The target is a HicA family toxin from a bacterial type II toxin-antitoxin system.

Target sequence: MPLKPLPYREVKRRLEAAGFGEVSQKGSHVKFAKSTDEGTRTAIVPRHREITIGTLGSILRQAGISVEEFEGL

Starting antibody Fv, with each chain numbered sequentially: VH: QVQLVQSGAEVKKPGASVKVSCKASGYNITDFPTHWVRQAPGQGLEWMGYIVAAEDYTEYNQKFKDRVTMTRDTSTSTVYMELSSLRSEDTAVYYCARESENPVKSHYWGQGTLVTVSS VL: DVVMTQSPLSLPVTLGQPASISCRSSQSLLNNNGSNNLHWFQQRPGQSPRRLIYKVSKRFSGVPDRFSGSGSGTDFTLKISRVEAEDVGVYYCSQSHNWIITFGGGTKVEIK

Every structure and effect reported here came from a computer model's assessment of the interface, and none was measured.

With heavy D31G, heavy T58L and light K55R, the complex was predicted to be much less stable. Heavy Asp31 had formed a salt bridge with target Arg61, which glycine cannot make, while heavy Thr58 and light Lys55 had hydrogen-bonded to target Lys26 and Thr36. The variant could not be placed reliably, so the cause remained unclear and the starting design stayed the parent sequence.

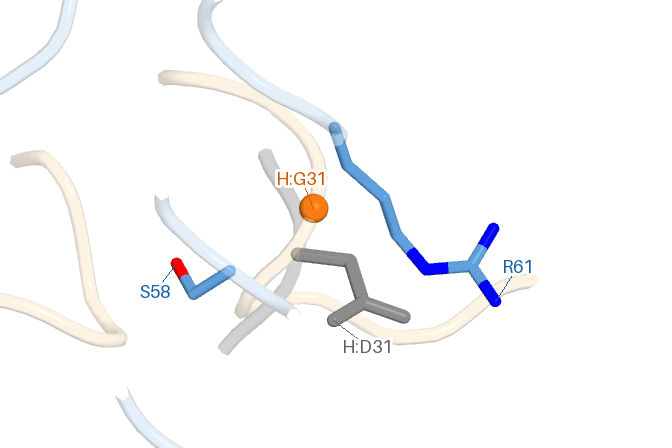
Heavy D31G on the parent's pose near target Ser58 and Arg61, with the old side chain gray, the new one orange and target residues blue. Only one of the repeated predictions is pictured each time, with dashes for its possible hydrogen bonds; the description keeps to bonds found in a majority of the models.

The variant with heavy D31W and light N37D was predicted to bind much better. Tryptophan gave up the salt bridge but still lay against target Arg61, whose flat guanidinium group suits an aromatic ring. Heavy Phe32 joined it there, heavy Pro33 reached target Gln62, and light Asp37 kept the hydrogen bond to target Thr40. Broader packing along the target's helix probably helped, and both substitutions entered the parent sequence.

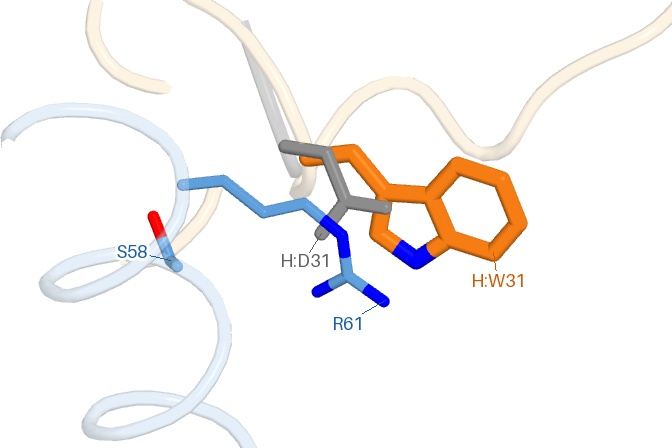
Heavy D31W beside target Ser58 and Arg61.

Against this parent, heavy Y50F, E101D and P103S were predicted to give a poorer binder. Phenylalanine lacked the hydroxyl that had bonded to target Lys31 and touched target Ile44 instead, while heavy Asp101 lost a backbone hydrogen bond to target Arg41. Heavy Ser103 bonded to that arginine, but the pose shifted and heavy Phe32 left target Arg61. The new contacts apparently did not repay the losses.

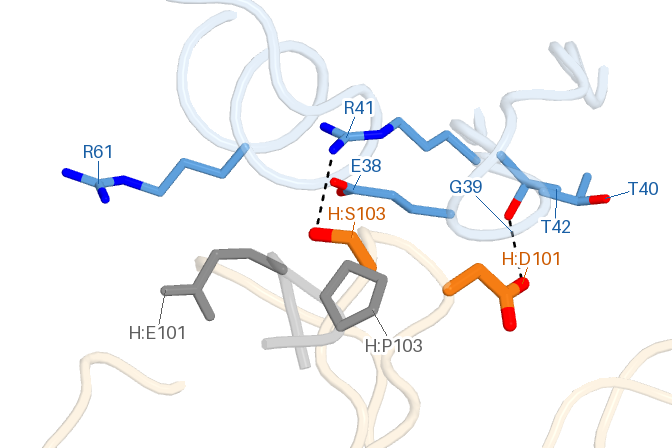
Heavy P103S and E101D near target Glu38, Thr40 and Arg41.

Introducing heavy V52L and E55G was expected to destabilize the complex greatly. Heavy Val52 had rested against target Ile44, and heavy Glu55 had contacted target His29, Pro46 and Thr55. No dependable pose emerged, but glycine plausibly left that patch uncovered, and leucine may have crowded its neighbors.

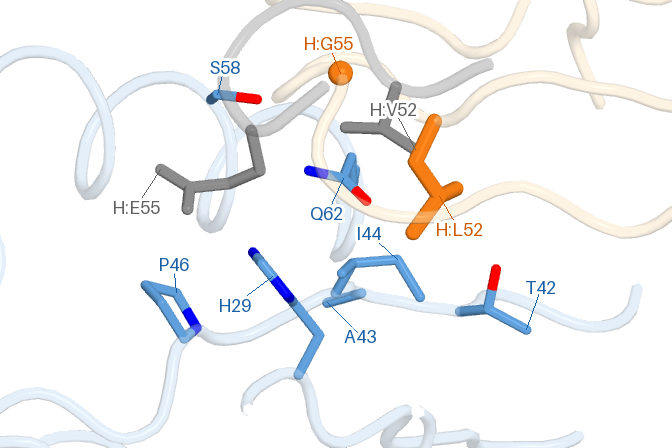
Heavy E55G and V52L on the parent's pose near target His29, Ile44 and Pro46.

The variant with heavy W31D, heavy E55M and light D37N was predicted to bind worse. Heavy Met55 traded hydrogen bonds to target His29 and Thr55 for packing against His29 and Ile44. The other two substitutions undid the earlier gain, restoring the salt bridge while heavy Phe32 and Pro33 lost their helix contacts. Methionine therefore could not be judged separately.

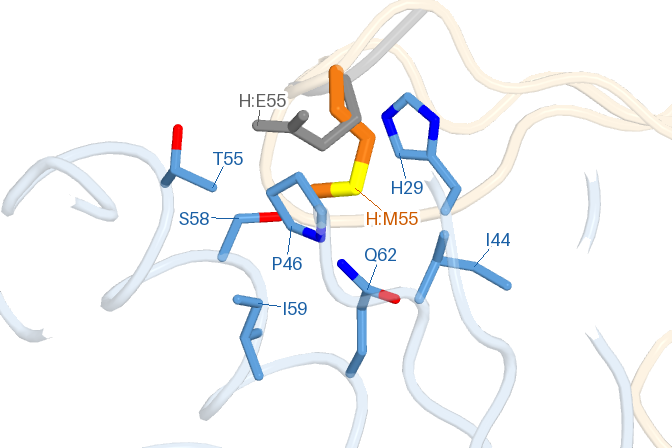
Heavy E55M near target His29, Ile44 and Thr55.

Relative to the parent sequence, heavy F32Q and E101V made a far poorer binder in the model. Glutamine removed an aromatic ring from target Arg61, and valine lost the backbone bond to target Arg41. Both only grazed the target in a shifted pose that also broke the bond from light Asp37 to target Thr40, suggesting that one or both original residues helped position the antibody.

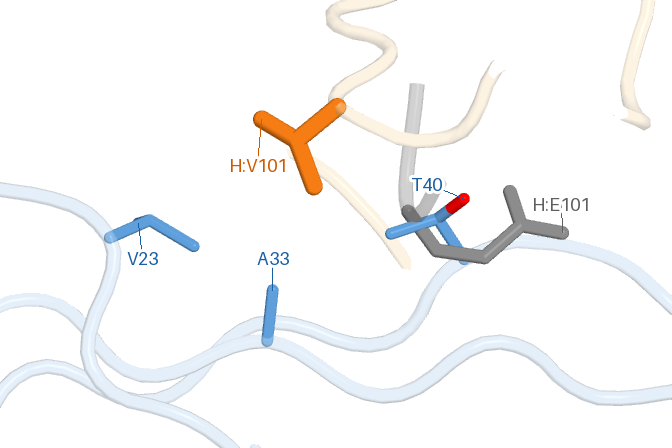
Heavy E101V near target Val23, Ala33 and Thr40, with the old binder overlaid on the new pose.

Once the antibody carried heavy Y50I, heavy Y57R and light S35R, the computed complex was much less stable. Heavy Tyr50 had bonded to target Lys31, heavy Tyr57 had covered target Lys26, His29 and Ile44, and light Ser35 had made little contact. The pose was uncertain, but losing two rings and placing arginine near target lysines could both have hurt.

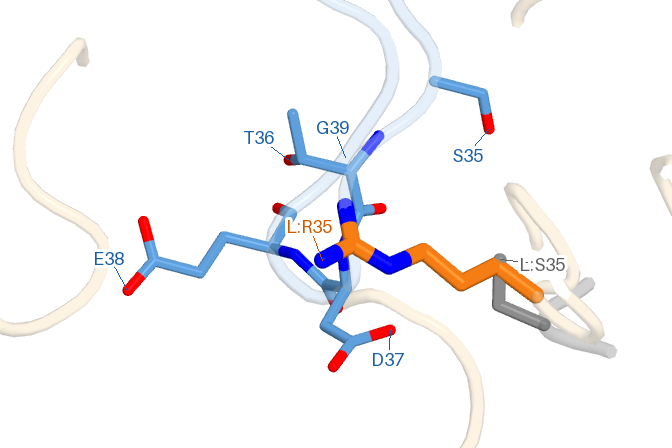
Light S35R on the parent's pose beside target residues Ser35 to Gly39.

The variant with heavy W31D, heavy E55Q and light W99L was predicted to bind about as well, and the parent was kept. Heavy Asp31 regained its salt bridge as neighboring helix contacts disappeared. Heavy Gln55 lay against target His29 and Ile44 and bonded to Gln62 and the Ile44 backbone. Light Leu99 retained only target Thr42 from tryptophan's broad footprint, but light Asn98 gained contacts with target Val23 and Lys31. Gains and losses may have canceled.

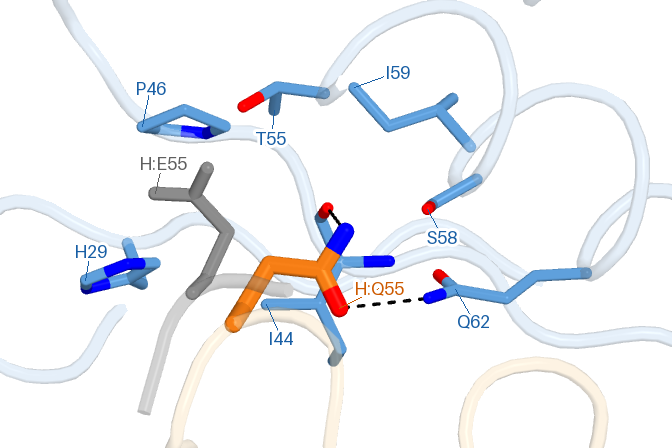
Heavy E55Q near target His29, Ile44 and Gln62.

Compared with the parent, heavy Y50W, heavy E59P and light N33Y were predicted to leave a much poorer binder. The heavy substitutions removed a hydroxyl and a carboxylate that had both engaged target Lys31, whereas light Asn33 had only brushed the target. Abandoning that lysine was a plausible cause, though the model found no trustworthy arrangement to confirm it.

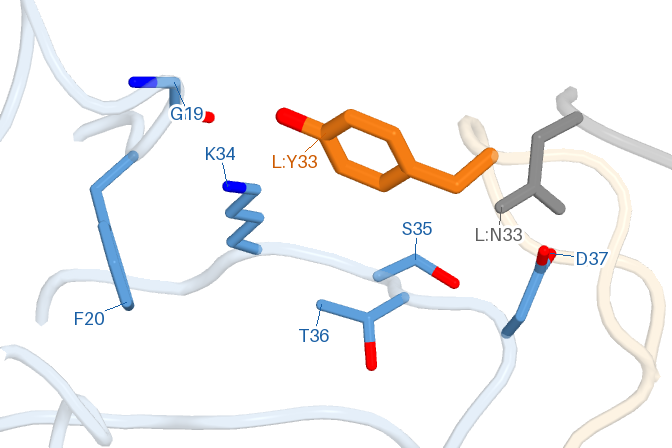
Light N33Y on the parent's pose near target Ser35, Thr36 and Asp37.

With heavy T30S, F32Y and N102H, the modelled complex was about as stable as before. Serine preserved the backbone bond to target Ser58, tyrosine kept a ring against target Arg61, and histidine, like asparagine, hardly met the target. These substitutions seemed to conserve what mattered, and none was adopted.

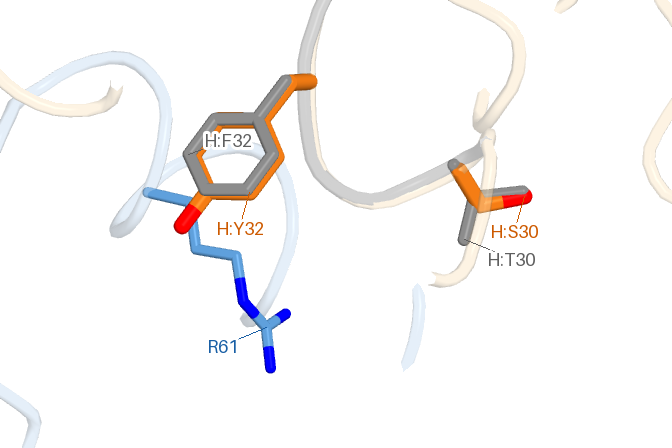
Heavy T30S and F32Y with target Arg61.

The variant with heavy E55Q, light S35R and light Y54L was predicted to bind about as well and was also set aside. In a shifted pose, heavy Gln55 again bonded to target Ile44 and Gln62, and light Arg35 reached target Asp37. Light Leu54, a framework residue, lost tyrosine's contact with target Glu38, as did heavy Pro103. The interface appeared rearranged without net benefit.

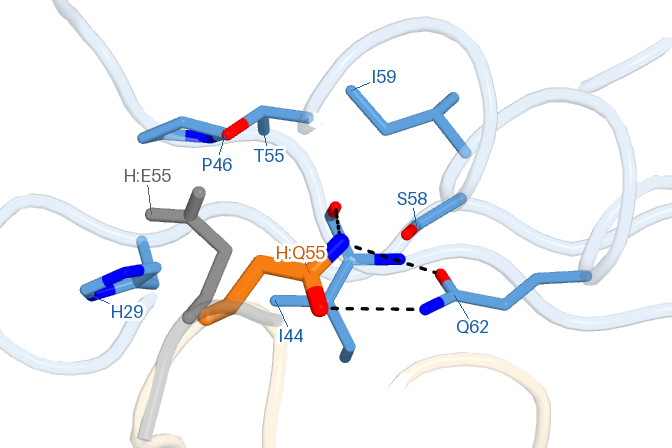
Heavy E55Q among target His29, Ile44 and Gln62.

Against the parent sequence, heavy P33T, E55R and E59Y were expected to make a far poorer binder. They replaced residues that had contacted target Gln62, His29 and Lys31, respectively. No reliable pose was found, but removing two negative charges and adding a positive one probably suited this lysine-bearing surface badly.

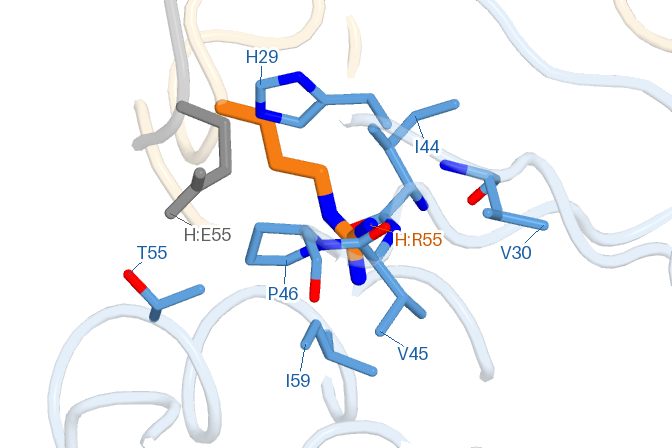
Heavy E55R on the parent's pose near target His29, Ile44 and Pro46.

Adding heavy T30L, A54P and E101A was predicted to make the complex less stable. Heavy Pro54 gained packing against target Ile44, Pro46 and Thr55, but the pose moved, and heavy positions 30 and 101 lost their backbone bonds to target Ser58 and Arg41. Such bonds need precise geometry, so a side-chain change may break them indirectly.

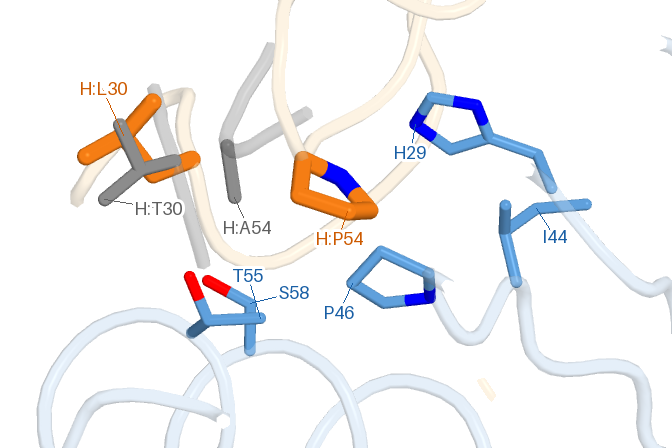
Heavy A54P and T30L near target Ile44, Pro46, Thr55 and Ser58.

The variant with heavy E55M, E99Q and V104A was predicted to bind better. Heavy Met55 gave up glutamate's hydrogen bonds and spread across target His29, Ile44 and Pro46, a largely nonpolar patch suited to a flexible hydrophobic chain. Heavy Ala104 made a new contact with target Glu38, while heavy position 99 still had no consistent partner. Unlike the earlier methionine variant, this one retained heavy Trp31 and light Asp37. No substitution could be credited alone, and all three joined the parent sequence.

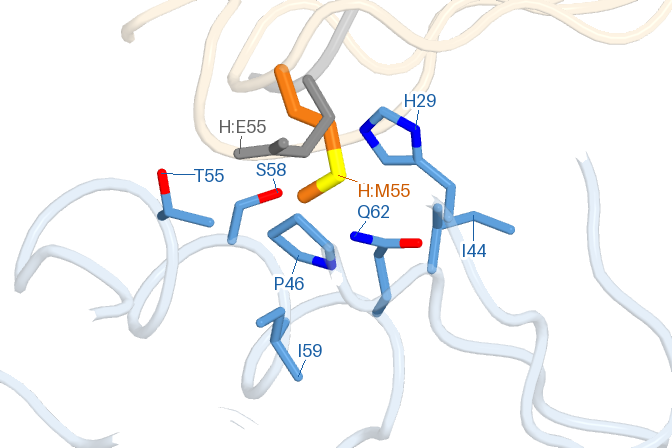
Heavy E55M beside target His29, Ile44 and Pro46.

Against the updated parent, light L30V, F60L and W99L were predicted to yield a better binder. The first two positions had no lasting target contact before or after. Light Leu99 exchanged tryptophan's wider footprint for target Thr42 and Ile44, while light Asp37 and Asn98 gained hydrogen bonds to target Thr40 and Lys31. The smaller side chain may have let its neighbors settle closer, since the Asn98 bond had also appeared in the earlier leucine variant. All three were carried forward.

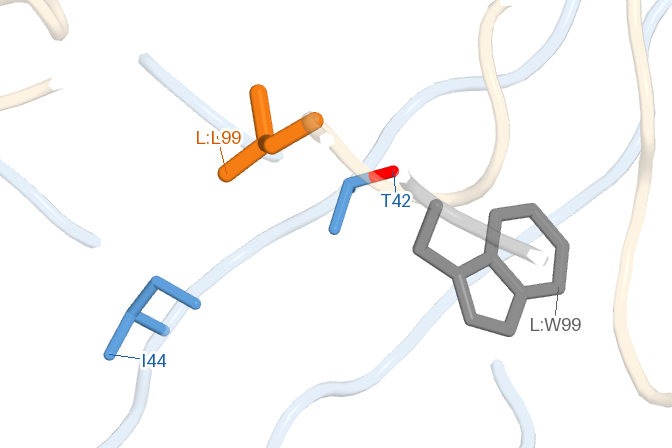
Light W99L near target Thr42 and Ile44, with the old binder overlaid on the new pose.

With heavy N28T and light I101W, the predicted stability of the complex was essentially unchanged. Neither position engaged the target steadily in either form. Light Asn31 gained a hydrogen bond to target Thr40 without evident benefit, and the parent stood.

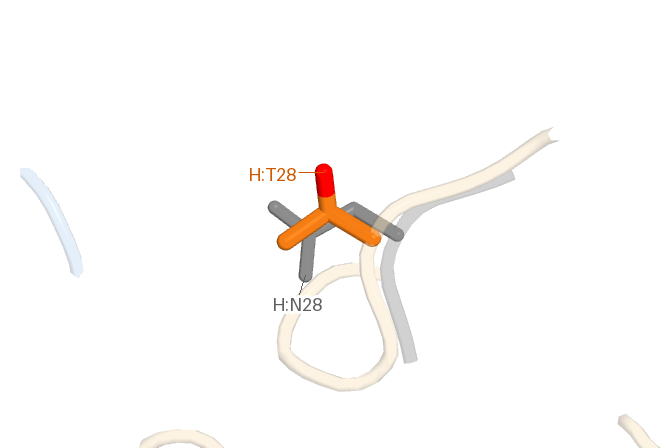
Heavy N28T, with no target residue close enough to draw.

The variant with heavy N28T, heavy T58I and light H97L was predicted to bind about as well and was not kept. Heavy Ile58 preserved the bond to target Lys26, presumably because it ran through the backbone. The other two positions remained out of steady contact.

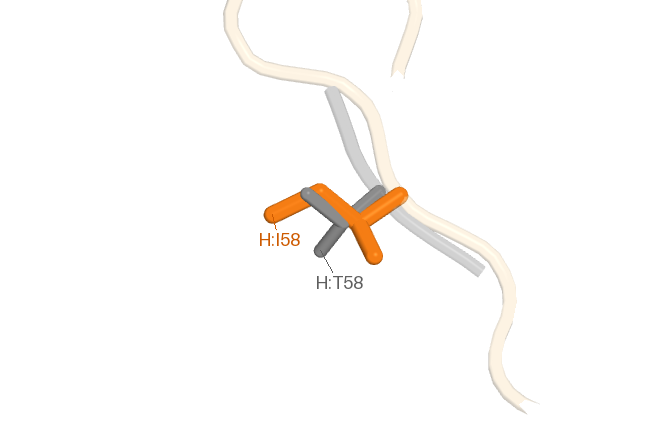
Heavy T58I, with no target residue near enough to show.

Relative to the parent, heavy F32I, light S35Y and light K55S were predicted to give a poorer binder. Heavy Ile32 still touched target Arg61, though without a ring, and light Tyr35 contacted target Thr36 and Asp37 instead of Thr40. Light Ser55 bonded to the backbone of target Glu38 and Gly39 but lost lysine's packing there and its bond to Thr36. Removing a long, positive side chain beside this acidic loop may have contributed.

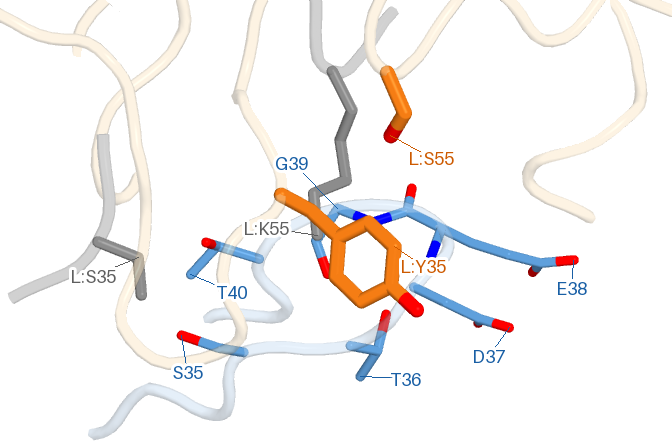
Light K55S and S35Y beside target residues Ser35 to Thr40.

The best design thus carried heavy D31W, E55M, E99Q and V104A with light L30V, N37D, F60L and W99L. It had a confidently modelled interface and was predicted to bind far better than the start.

Final sequence: VH: QVQLVQSGAEVKKPGASVKVSCKASGYNITWFPTHWVRQAPGQGLEWMGYIVAAMDYTEYNQKFKDRVTMTRDTSTSTVYMELSSLRSEDTAVYYCARQSENPAKSHYWGQGTLVTVSS VL: DVVMTQSPLSLPVTLGQPASISCRSSQSLVNNNGSNDLHWFQQRPGQSPRRLIYKVSKRLSGVPDRFSGSGSGTDFTLKISRVEAEDVGVYYCSQSHNLIITFGGGTKVEIK

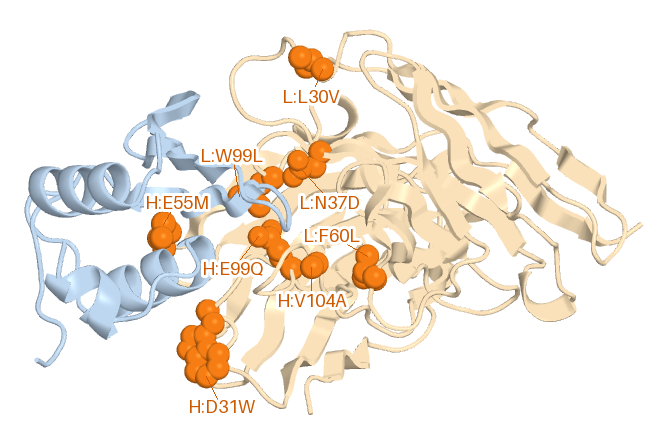
The final complex, with the target pale blue, the binder pale orange and side chains that differ from the start as orange spheres.

Although substitutions were always tested in groups, the predictions favored a recognizable pattern. At the target's helix, they favored aromatic residues at heavy 31 and 32 against Arg61, with a small hydroxyl-bearing residue at heavy 30 near Ser58. Across the target's strands, they favored heavy Met55 and Tyr57 and a compact light Leu99 over the patch around His29, Thr42, Ile44 and Pro46, plus acidic heavy Glu59 opposite Lys31. Glutamine also appeared acceptable at heavy 55. Around the target's Thr36 to Thr40 loop, they favored light Asp37 as a hydrogen-bond partner, long and positive light Lys55, and small heavy Ala104 beside Glu38.

The predictions argued against glycine or arginine at heavy 55, a nonaromatic residue at heavy 32, and replacing heavy Tyr50, Tyr57, Glu59 or Glu101, since every variant with such a change fared worse. They gave little reason to pursue a new contact at the cost of those already holding the pose.